Target, a plasmid stabilization protein from Verrucomicrobiaceae: MTVHVLRSAHEDILKAARFYEKQEKGLGERVIAFLETEVMKLGETAGIHPVHRGFYRAVVQGAFPYYLIYYTVDSKGVHVRAILDHRRNPSKIRRRLRDV

Starting binder, a nanobody (VHH): QVQLVESGGGLVQAGGSLRLSCAASGRLIGVVYMGWFRQAQGKEREFVATIYWLSDDTYYTNSVKGRFTISRDDATNTVYLQMNSLKPEDTAIYYCAAARASRGGNVDSESNYNYWGQGTQVTVSS

Co-folded model of the target and the binder:
Amino acid sequence: MTVHVLRSAHEDILKAARFYEKQEKGLGERVIAFLETEVMKLGETAGIHPVHRGFYRAVVQGAFPYYLIYYTVDSKGVHVRAILDHRRNPSKIRRRLRDV
Amino acid sequence: QVQLVESGGGLVQAGGSLRLSCAASGRLIGVVYMGWFRQAQGKEREFVATIYWLSDDTYYTNSVKGRFTISRDDATNTVYLQMNSLKPEDTAIYYCAAARASRGGNVDSESNYNYWGQGTQVTVSS
């Protein structure tokens, strides 16, 4: 399946990368490469993840295991809508998902 | 697949100002530099300025430092080049360019930029 990263999810990736880049030069690009890889895997695994509040939710594993990928699937493919740090307050995550 | 669209070029008198815009669209994951090159008639294309999207870092060629300012708008994926105190030697076609995640290459080398706009003409008259 084709994977589409919506603007909201791209902004989430940039926010994550900038957070890590401030901690160590070059770490932001490693986070981008890691998250891009995890997002592209959804082209093969779309639809197998549990549904949470109307979105499929993939729990990221590996080098940066802090993220939840929220996505939907239709005839045009996989639509990645948010990439959120699962250490955040659950109510903030719910609020964010109403807007995507 | 990244599309870059420049705007804001034109004719201006020496000492004047122009603001160039470059709007990016398409698959933007992994694009970490966006910036400007320029090509004057009969010359090779040269680096002007670039901005790193993962920090506040900006880079300028020496001849434009203090006169040109590069900035970005994350909400619109747009990069701006504010060009002040323009000189006739700034006359060129200005190209927007974008680079994917680098492996430590030079930010001023056009070979490191993967995507290019069509260019916008800037003409500075005396």

The site is a mostly helical surface of the target. In CDR1, the nanobody's Leu28 rests on target His10, and its Ile29 on target Val5, Ile13 and Glu36. CDR2 covers a patch that includes target Leu14, Ala17, Arg18 and Ile32, while CDR3 reaches target Glu36. All three loops touch target Glu29.

Every structure here is computed, and every statement about binding rests on a prediction rather than a measurement. Numbering runs sequentially along each chain, not by an antibody scheme. Mutations are always in the nanobody and are made on the current lead, initially the starting design.

p.Tyr52Arg is predicted to strongly disfavor complex formation. In CDR2, Tyr52 both hydrogen-bonds to target Glu29 and lies against it. Arginine might seem a natural partner for a glutamate, but the mutant cannot be placed reliably on the target. Opposite charge apparently does not replace the fit of a rigid ring with a hydroxyl.

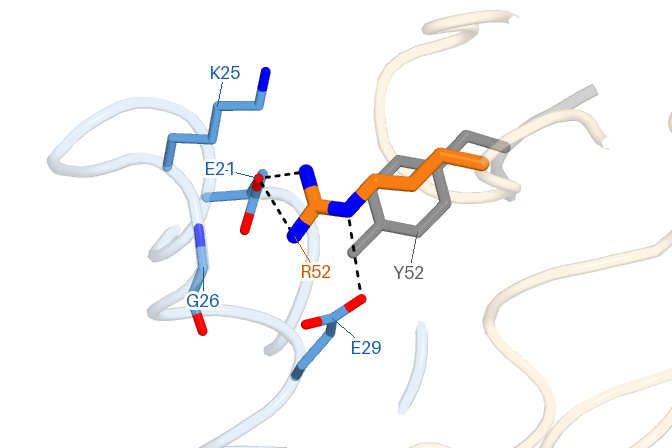
p.Tyr52Arg near target Glu21, Lys25 and Glu29, with the old side chain gray, the new one orange and target residues blue, as in all the close-ups. Only one of the repeated predictions is pictured each time, with dashes for its possible hydrogen bonds; the discussion ignores those that don't recur across predictions.

Predicted consequence of p.Arg27Lys/p.Arg100Gly: weakened binding. Arg27 in CDR1 only grazes target Val3 and Met40, and lysine makes no lasting contact. Glycine in CDR3 removes the salt bridge from Arg100 to target Glu36. That is the likelier cost, though the two mutations are not separated.

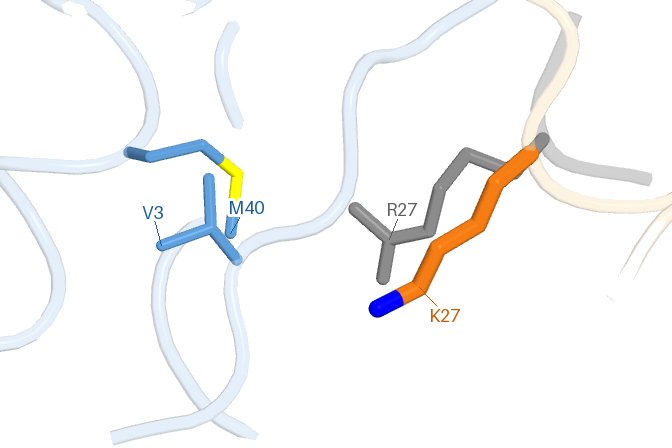
p.Arg27Lys beside target Val3 and Met40.

Modelled binding to the target after p.Trp53Leu/p.Ala99Arg: reduced, tentatively. Leucine keeps the CDR2 backbone hydrogen bond to target Arg18 but gives up the tryptophan's contact with target Leu14. Position 99 in CDR3 stays clear of the target with either residue. The nanobody's Tyr52 also switches its hydrogen bond from target Glu29 to Glu21, suggesting a disturbed loop.

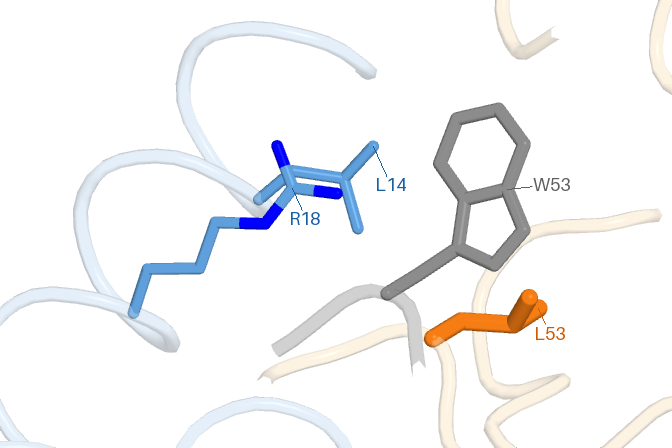
p.Trp53Leu with target Leu14 and Arg18.

So here's the deal with the p.Ala101Met/p.Ser102Val mutant: it is predicted to bind the target worse. Methionine leans on target Glu29 as alanine does, gaining no new partner for its extra length. Valine loses the backbone hydrogen bond from Ser102 to that glutamate, perhaps because its branched side chain shifts CDR3. The nanobody's Leu28 also comes off target His10.

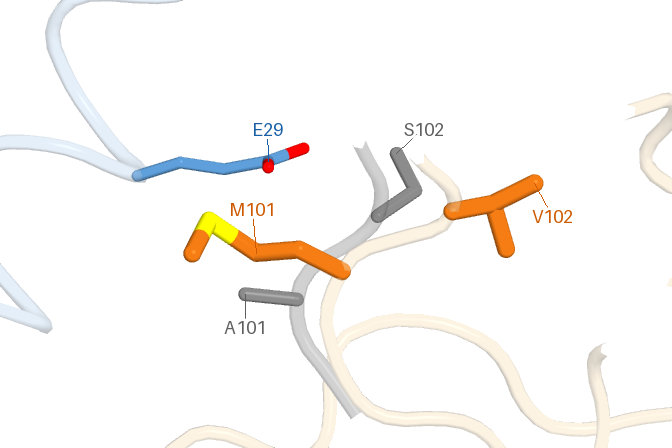
p.Ala101Met/p.Ser102Val next to target Glu29.

p.Ala101Tyr likely favors complex formation in the model. Where alanine reaches only target Glu29, tyrosine lies across Glu29, Ile32 and Ala33 and hydrogen-bonds to Glu36. Its shape seems to suit this helix, with a broad ring to cover the nonpolar surface and a polar tip to meet the carboxylate a turn further on. This mutant becomes the current lead.

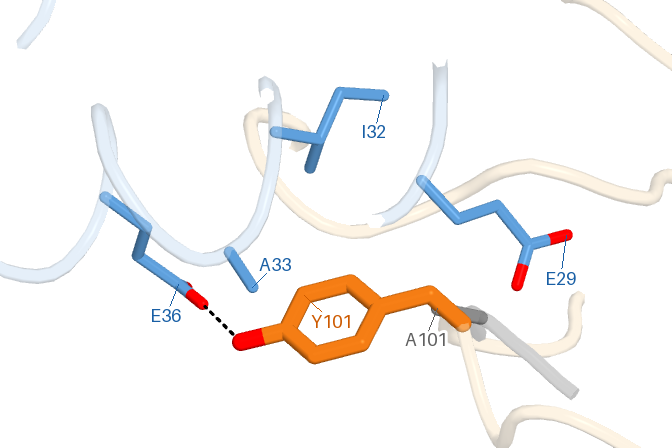
p.Ala101Tyr along target Glu29, Ile32, Ala33 and Glu36.

Predicted consequence of p.Leu54Ser/p.Arg100Phe: greatly weakened binding. No dependable model of the complex emerges. In the current lead, Leu54 of CDR2 nestles among target Ala17, Gly28, Glu29 and Ile32, a space that small, polar serine would fill poorly. Phenylalanine cannot take over the salt bridge from Arg100 to target Glu36. Either loss could be responsible.

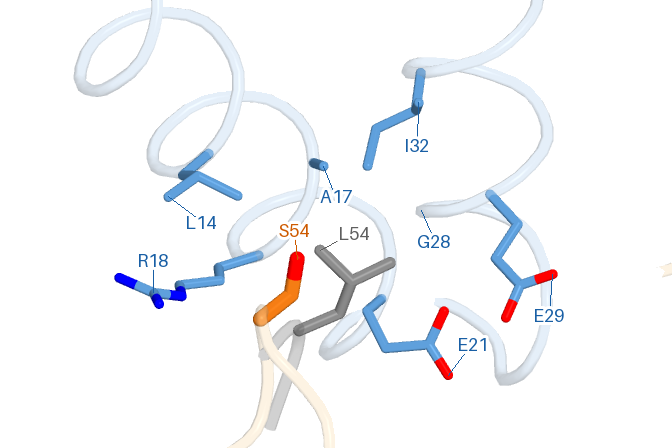
p.Leu54Ser laid onto the earlier design's pose, among target Ala17, Gly28, Glu29 and Ile32.

Modelled binding to the target after p.Ile29Met/p.Tyr52Asp: sharply reduced, tentatively. The binding position becomes uncertain. The nanobody's Ile29, now against target Ile13, Glu36 and Val39, gives way to a more flexible side chain. Aspartate removes the ring at 52 and would bring a negative charge toward target Glu29, which may obscure any effect of the methionine.

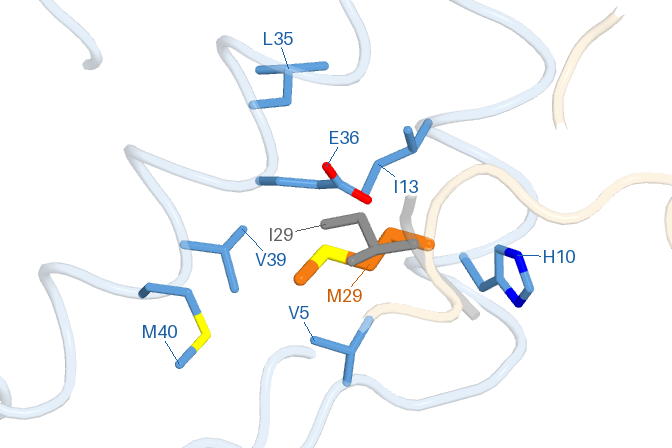
p.Ile29Met with target Ile13, Glu36 and Val39.

As for the p.Leu28His/p.Tyr52Asn mutant, it is expected to bind the target much worse. Histidine only brushes target His10 and Glu36, whereas leucine sits firmly on His10. The nanobody's Arg27 moves from target Met40 to His10. Asparagine still hydrogen-bonds to target Glu29, and the nanobody's Tyr33 adds another such bond, but the ring's packing is gone. Hydrogen bonds alone seem not to make up for the lost surface contact.

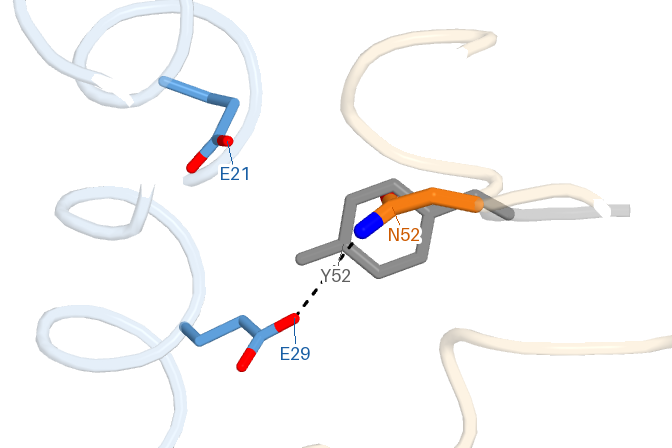
p.Tyr52Asn near target Glu21 and Glu29.

p.Tyr101His is predicted to disfavor complex formation. The shorter ring makes only glancing contact with target Glu29, losing the packing on target Ile32 and Ala33 and the hydrogen bond to Glu36. A new salt bridge from the nanobody's Arg27 to target Glu36 does not compensate. Being aromatic is apparently not enough here without tyrosine's reach.

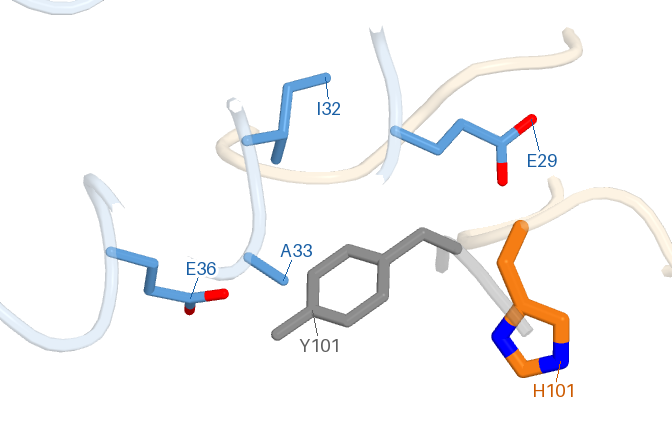
p.Tyr101His with target Glu29, Ile32, Ala33 and Glu36.

Computed consequence of p.Ile29Ser/p.Leu54Phe: greatly weakened binding. The mutant finds no convincing placement, so any explanation comes from the old contacts. Serine would leave the nonpolar patch at target Ile13 and Val39 uncovered, while phenylalanine may be too bulky for the space between target Ala17 and Ile32. Their shares of the loss are unknown.

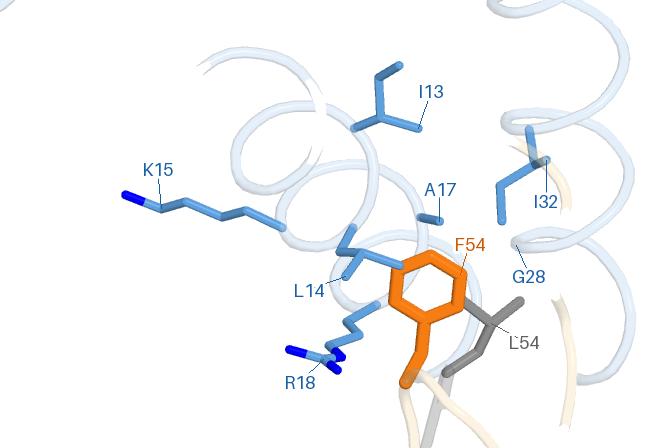
p.Leu54Phe laid onto the earlier design's pose, near target Ala17, Gly28 and Ile32.

Modelled binding to the target after p.Arg27Leu/p.Trp53Leu: improved, tentatively. Arg27 rests on target Met40 alone, while leucine covers both Met40 and Val5, a plausible match of nonpolar surfaces. At 53, the current lead's tryptophan offers only a backbone hydrogen bond to target Arg18, which leucine retains. The neighboring Leu54 gains contact with target Glu21. Neither mutation is tested alone, and both carry forward in the new lead.

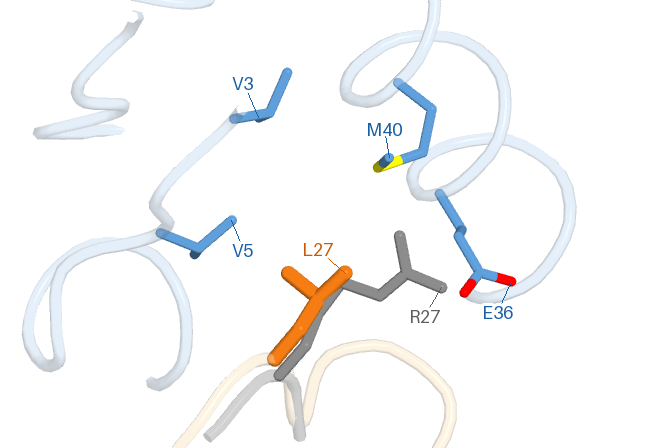
p.Arg27Leu beside target Val3, Val5, Glu36 and Met40.

Here's the deal with the p.Leu28Ile/p.Tyr101His mutant: it is predicted to bind the target worse. Isoleucine stays on target His10, but histidine again gives up tyrosine's hold on target Ile32, Ala33 and Glu36. The nanobody's Ser102 gains a hydrogen bond to target Glu29, while its Leu27 and Ile29 lose target Val5 and Val39, respectively. Since the histidine is unfavorable on its own, little can be concluded about the isoleucine.

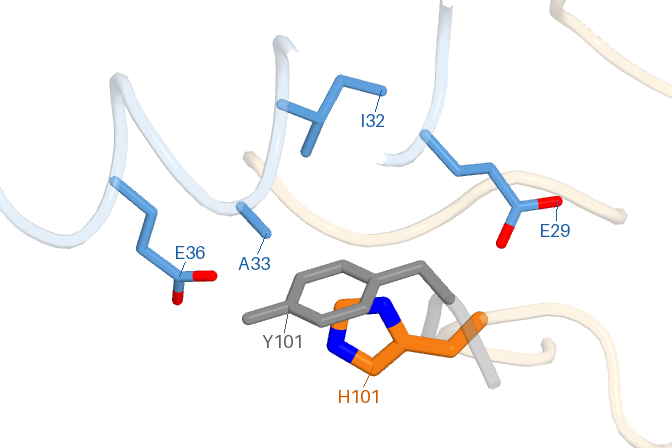
p.Tyr101His facing target Glu29, Ile32, Ala33 and Glu36.

p.Tyr52Phe/p.Ser102Tyr is expected to strongly disfavor complex formation. Phenylalanine lies against target Glu21 and Glu29 but has no hydroxyl to bond with Glu29. Position 102 just skims that glutamate before and after, and CDR1 loses its contacts with target Met40 and Val39. Together with the asparagine mutant, this suggests that 52 needs both ring and hydroxyl, although each case includes a second mutation.

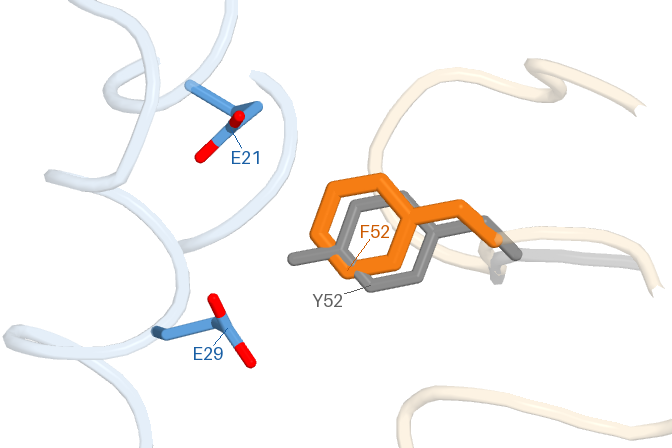
p.Tyr52Phe near target Glu21 and Glu29.

Predicted consequence of p.Leu54Asn/p.Asp56Gly: greatly weakened binding. The model cannot settle on a complex. Asparagine is close to leucine in size but would put a polar amide against target Ala17 and Ile32. Glycine removes the salt bridge that Asp56 makes with target Arg18 in the current lead, so CDR2 probably loses two supports at once.

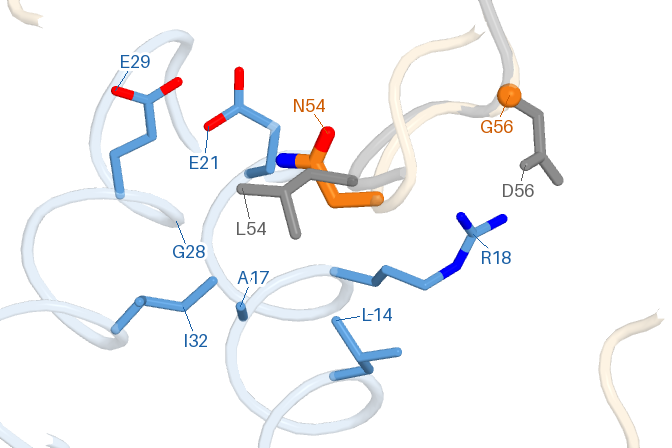
p.Leu54Asn/p.Asp56Gly laid onto the earlier design's pose, with target Ala17, Arg18, Glu21 and Ile32.

Computed binding to the target after p.Ser55Gln/p.Tyr101Lys: sharply reduced, tentatively. In CDR2, glutamine trades serine's faint contact with target Arg18 for packing on Glu21, and the nanobody's Leu28 gains a backbone hydrogen bond to target His10. Lysine, however, hardly meets target Glu29 and forms no salt bridge despite the nearby acids. Losing tyrosine's coverage of the helix is the more obvious cost.

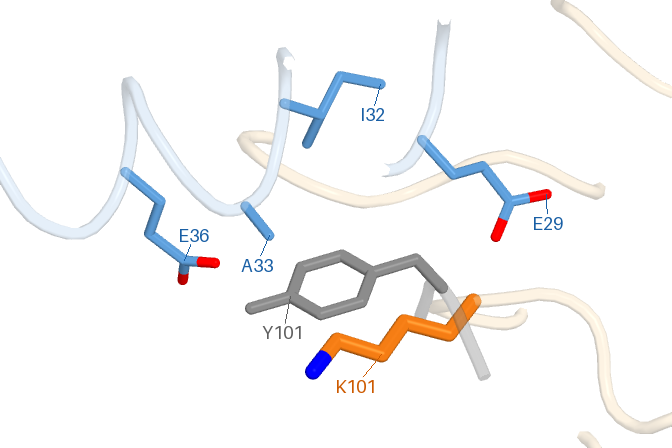
p.Tyr101Lys with target Glu29, Ile32, Ala33 and Glu36.

With the p.Asp56Glu mutant, the prediction is that it binds the target about the same. Both acids form the salt bridge to target Arg18, whose long, flexible side chain can presumably accommodate the extra methylene. The current lead keeps Asp56.

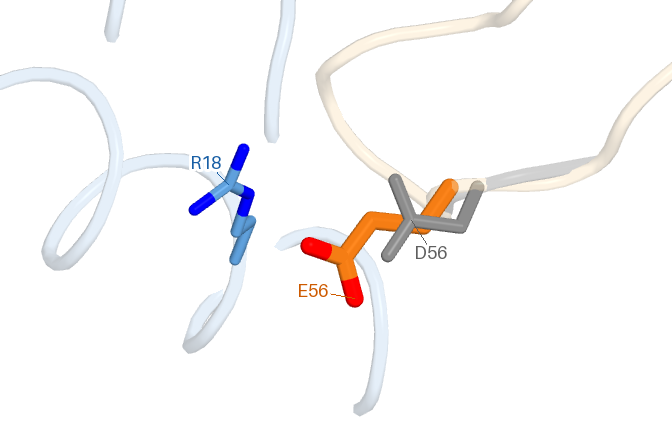
p.Asp56Glu opposite target Arg18.

p.Leu53Tyr/p.Arg100Phe is predicted to strongly disfavor complex formation. Tyrosine keeps the backbone hydrogen bond to target Arg18 and adds nothing. Phenylalanine loses the salt bridge to target Glu36 and finds no other steady partner. The nanobody's Leu27, Ile29 and Val32 also let go of target Met40, Val39 and Glu29, respectively. Arg100 may help seat CDR1 as well, though the tyrosine could contribute.

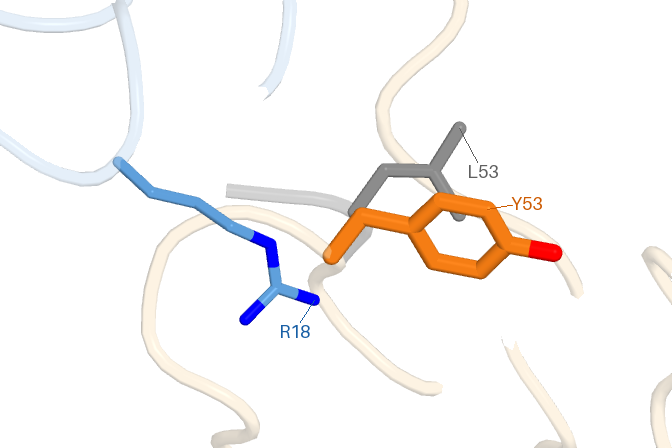
p.Leu53Tyr beside target Arg18.

Modelled consequence of p.Tyr52Asp: greatly weakened binding. Aspartate abandons target Glu29 for a salt bridge with target Arg18, and the nanobody shifts. Its Leu53 moves from target Arg18 to His10, and its Val32 leaves target Glu29. CDR1 exchanges Leu28's packing on target His10 for backbone hydrogen bonds from Leu28 and Val31. Charge repulsion and the missing ring plausibly drive the move, and the new contacts do not repay it.

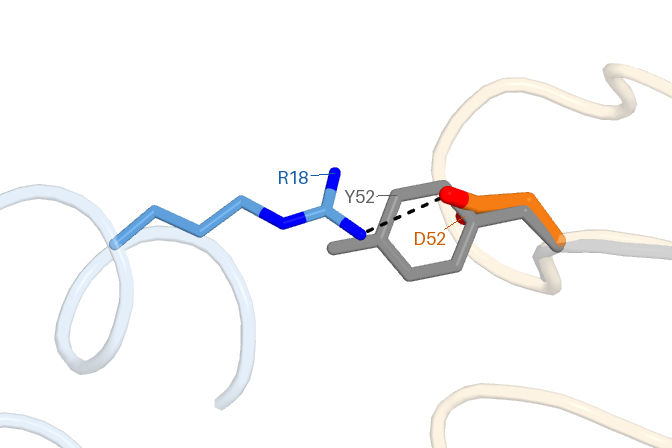
p.Tyr52Asp with target Arg18, the old binder laid onto the new pose.

Predicted binding to the target after p.Leu28Tyr/p.Ala99Lys: improved, tentatively. Tyr28 keeps the packing on target His10 and adds a backbone hydrogen bond to it, so the ring may help position CDR1. Position 99 has no lasting target contact as either alanine or lysine. The visible gain is at 28, but an indirect effect of the lysine cannot be excluded. Both mutations enter the current lead.

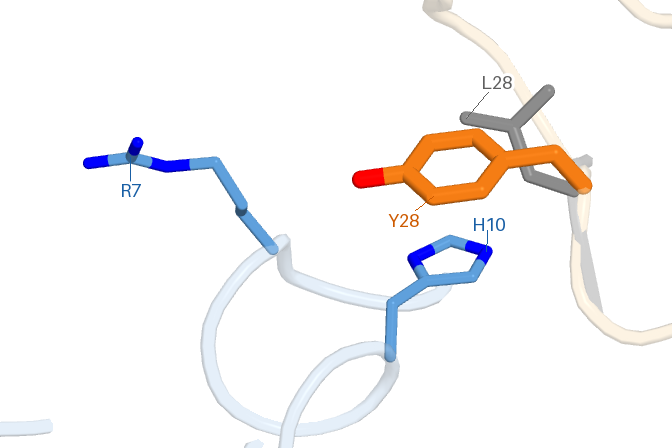
p.Leu28Tyr near target Arg7 and His10.

The best design overall is p.Arg27Leu/p.Leu28Tyr/p.Trp53Leu/p.Ala99Lys/p.Ala101Tyr, with a confidently modelled interface and far better predicted binding than the start: QVQLVESGGGLVQAGGSLRLSCAASGLYIGVVYMGWFRQAQGKEREFVATIYLLSDDTYYTNSVKGRFTISRDDATNTVYLQMNSLKPEDTAIYYCAAKRYSRGGNVDSESNYNYWGQGTQVTVSS

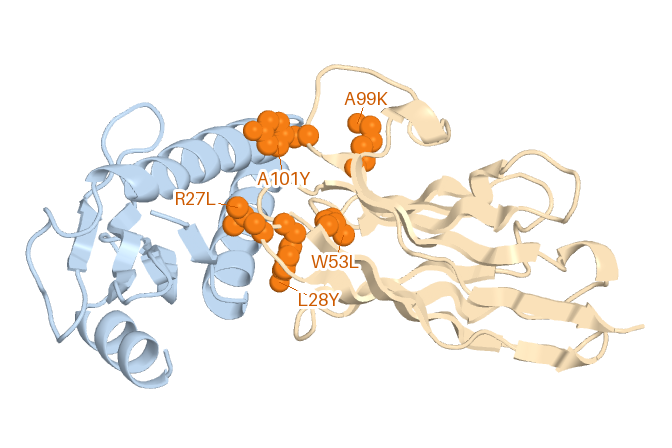
The whole final complex, with the target pale blue, the binder pale orange and side chains that differ from the start as orange spheres.

Against this target, the predictions favor a tyrosine on either side of target Glu29. The nanobody's Tyr52 covers and hydrogen-bonds to that glutamate, while its Tyr101 spans target Ile32 and Ala33 to bond with Glu36. These two positions have the firmest evidence, from single mutations.

Around them, the predictions favor aliphatic side chains on the target's nonpolar patches: Leu27 on target Val5 and Met40, Ile29 on target Ile13 and Val39, and Leu54 between target Ala17 and Ile32. Tyr28 suits target His10. Charge fits best as Arg100 opposite target Glu36 and either acid at 56 opposite target Arg18. Position 53 contributes through its backbone and can be leucine, while 99 has no evident direct role. Most of these preferences come from paired mutations and are less certain.

The changes to avoid, on these predictions, are charged or shortened replacements for Tyr52 and Tyr101, loss of the hydroxyl at 52, a polar residue at 29, polar or bulky residues at 54, and removal of Arg100. A new salt bridge is a poor trade when it costs a well-fitted ring.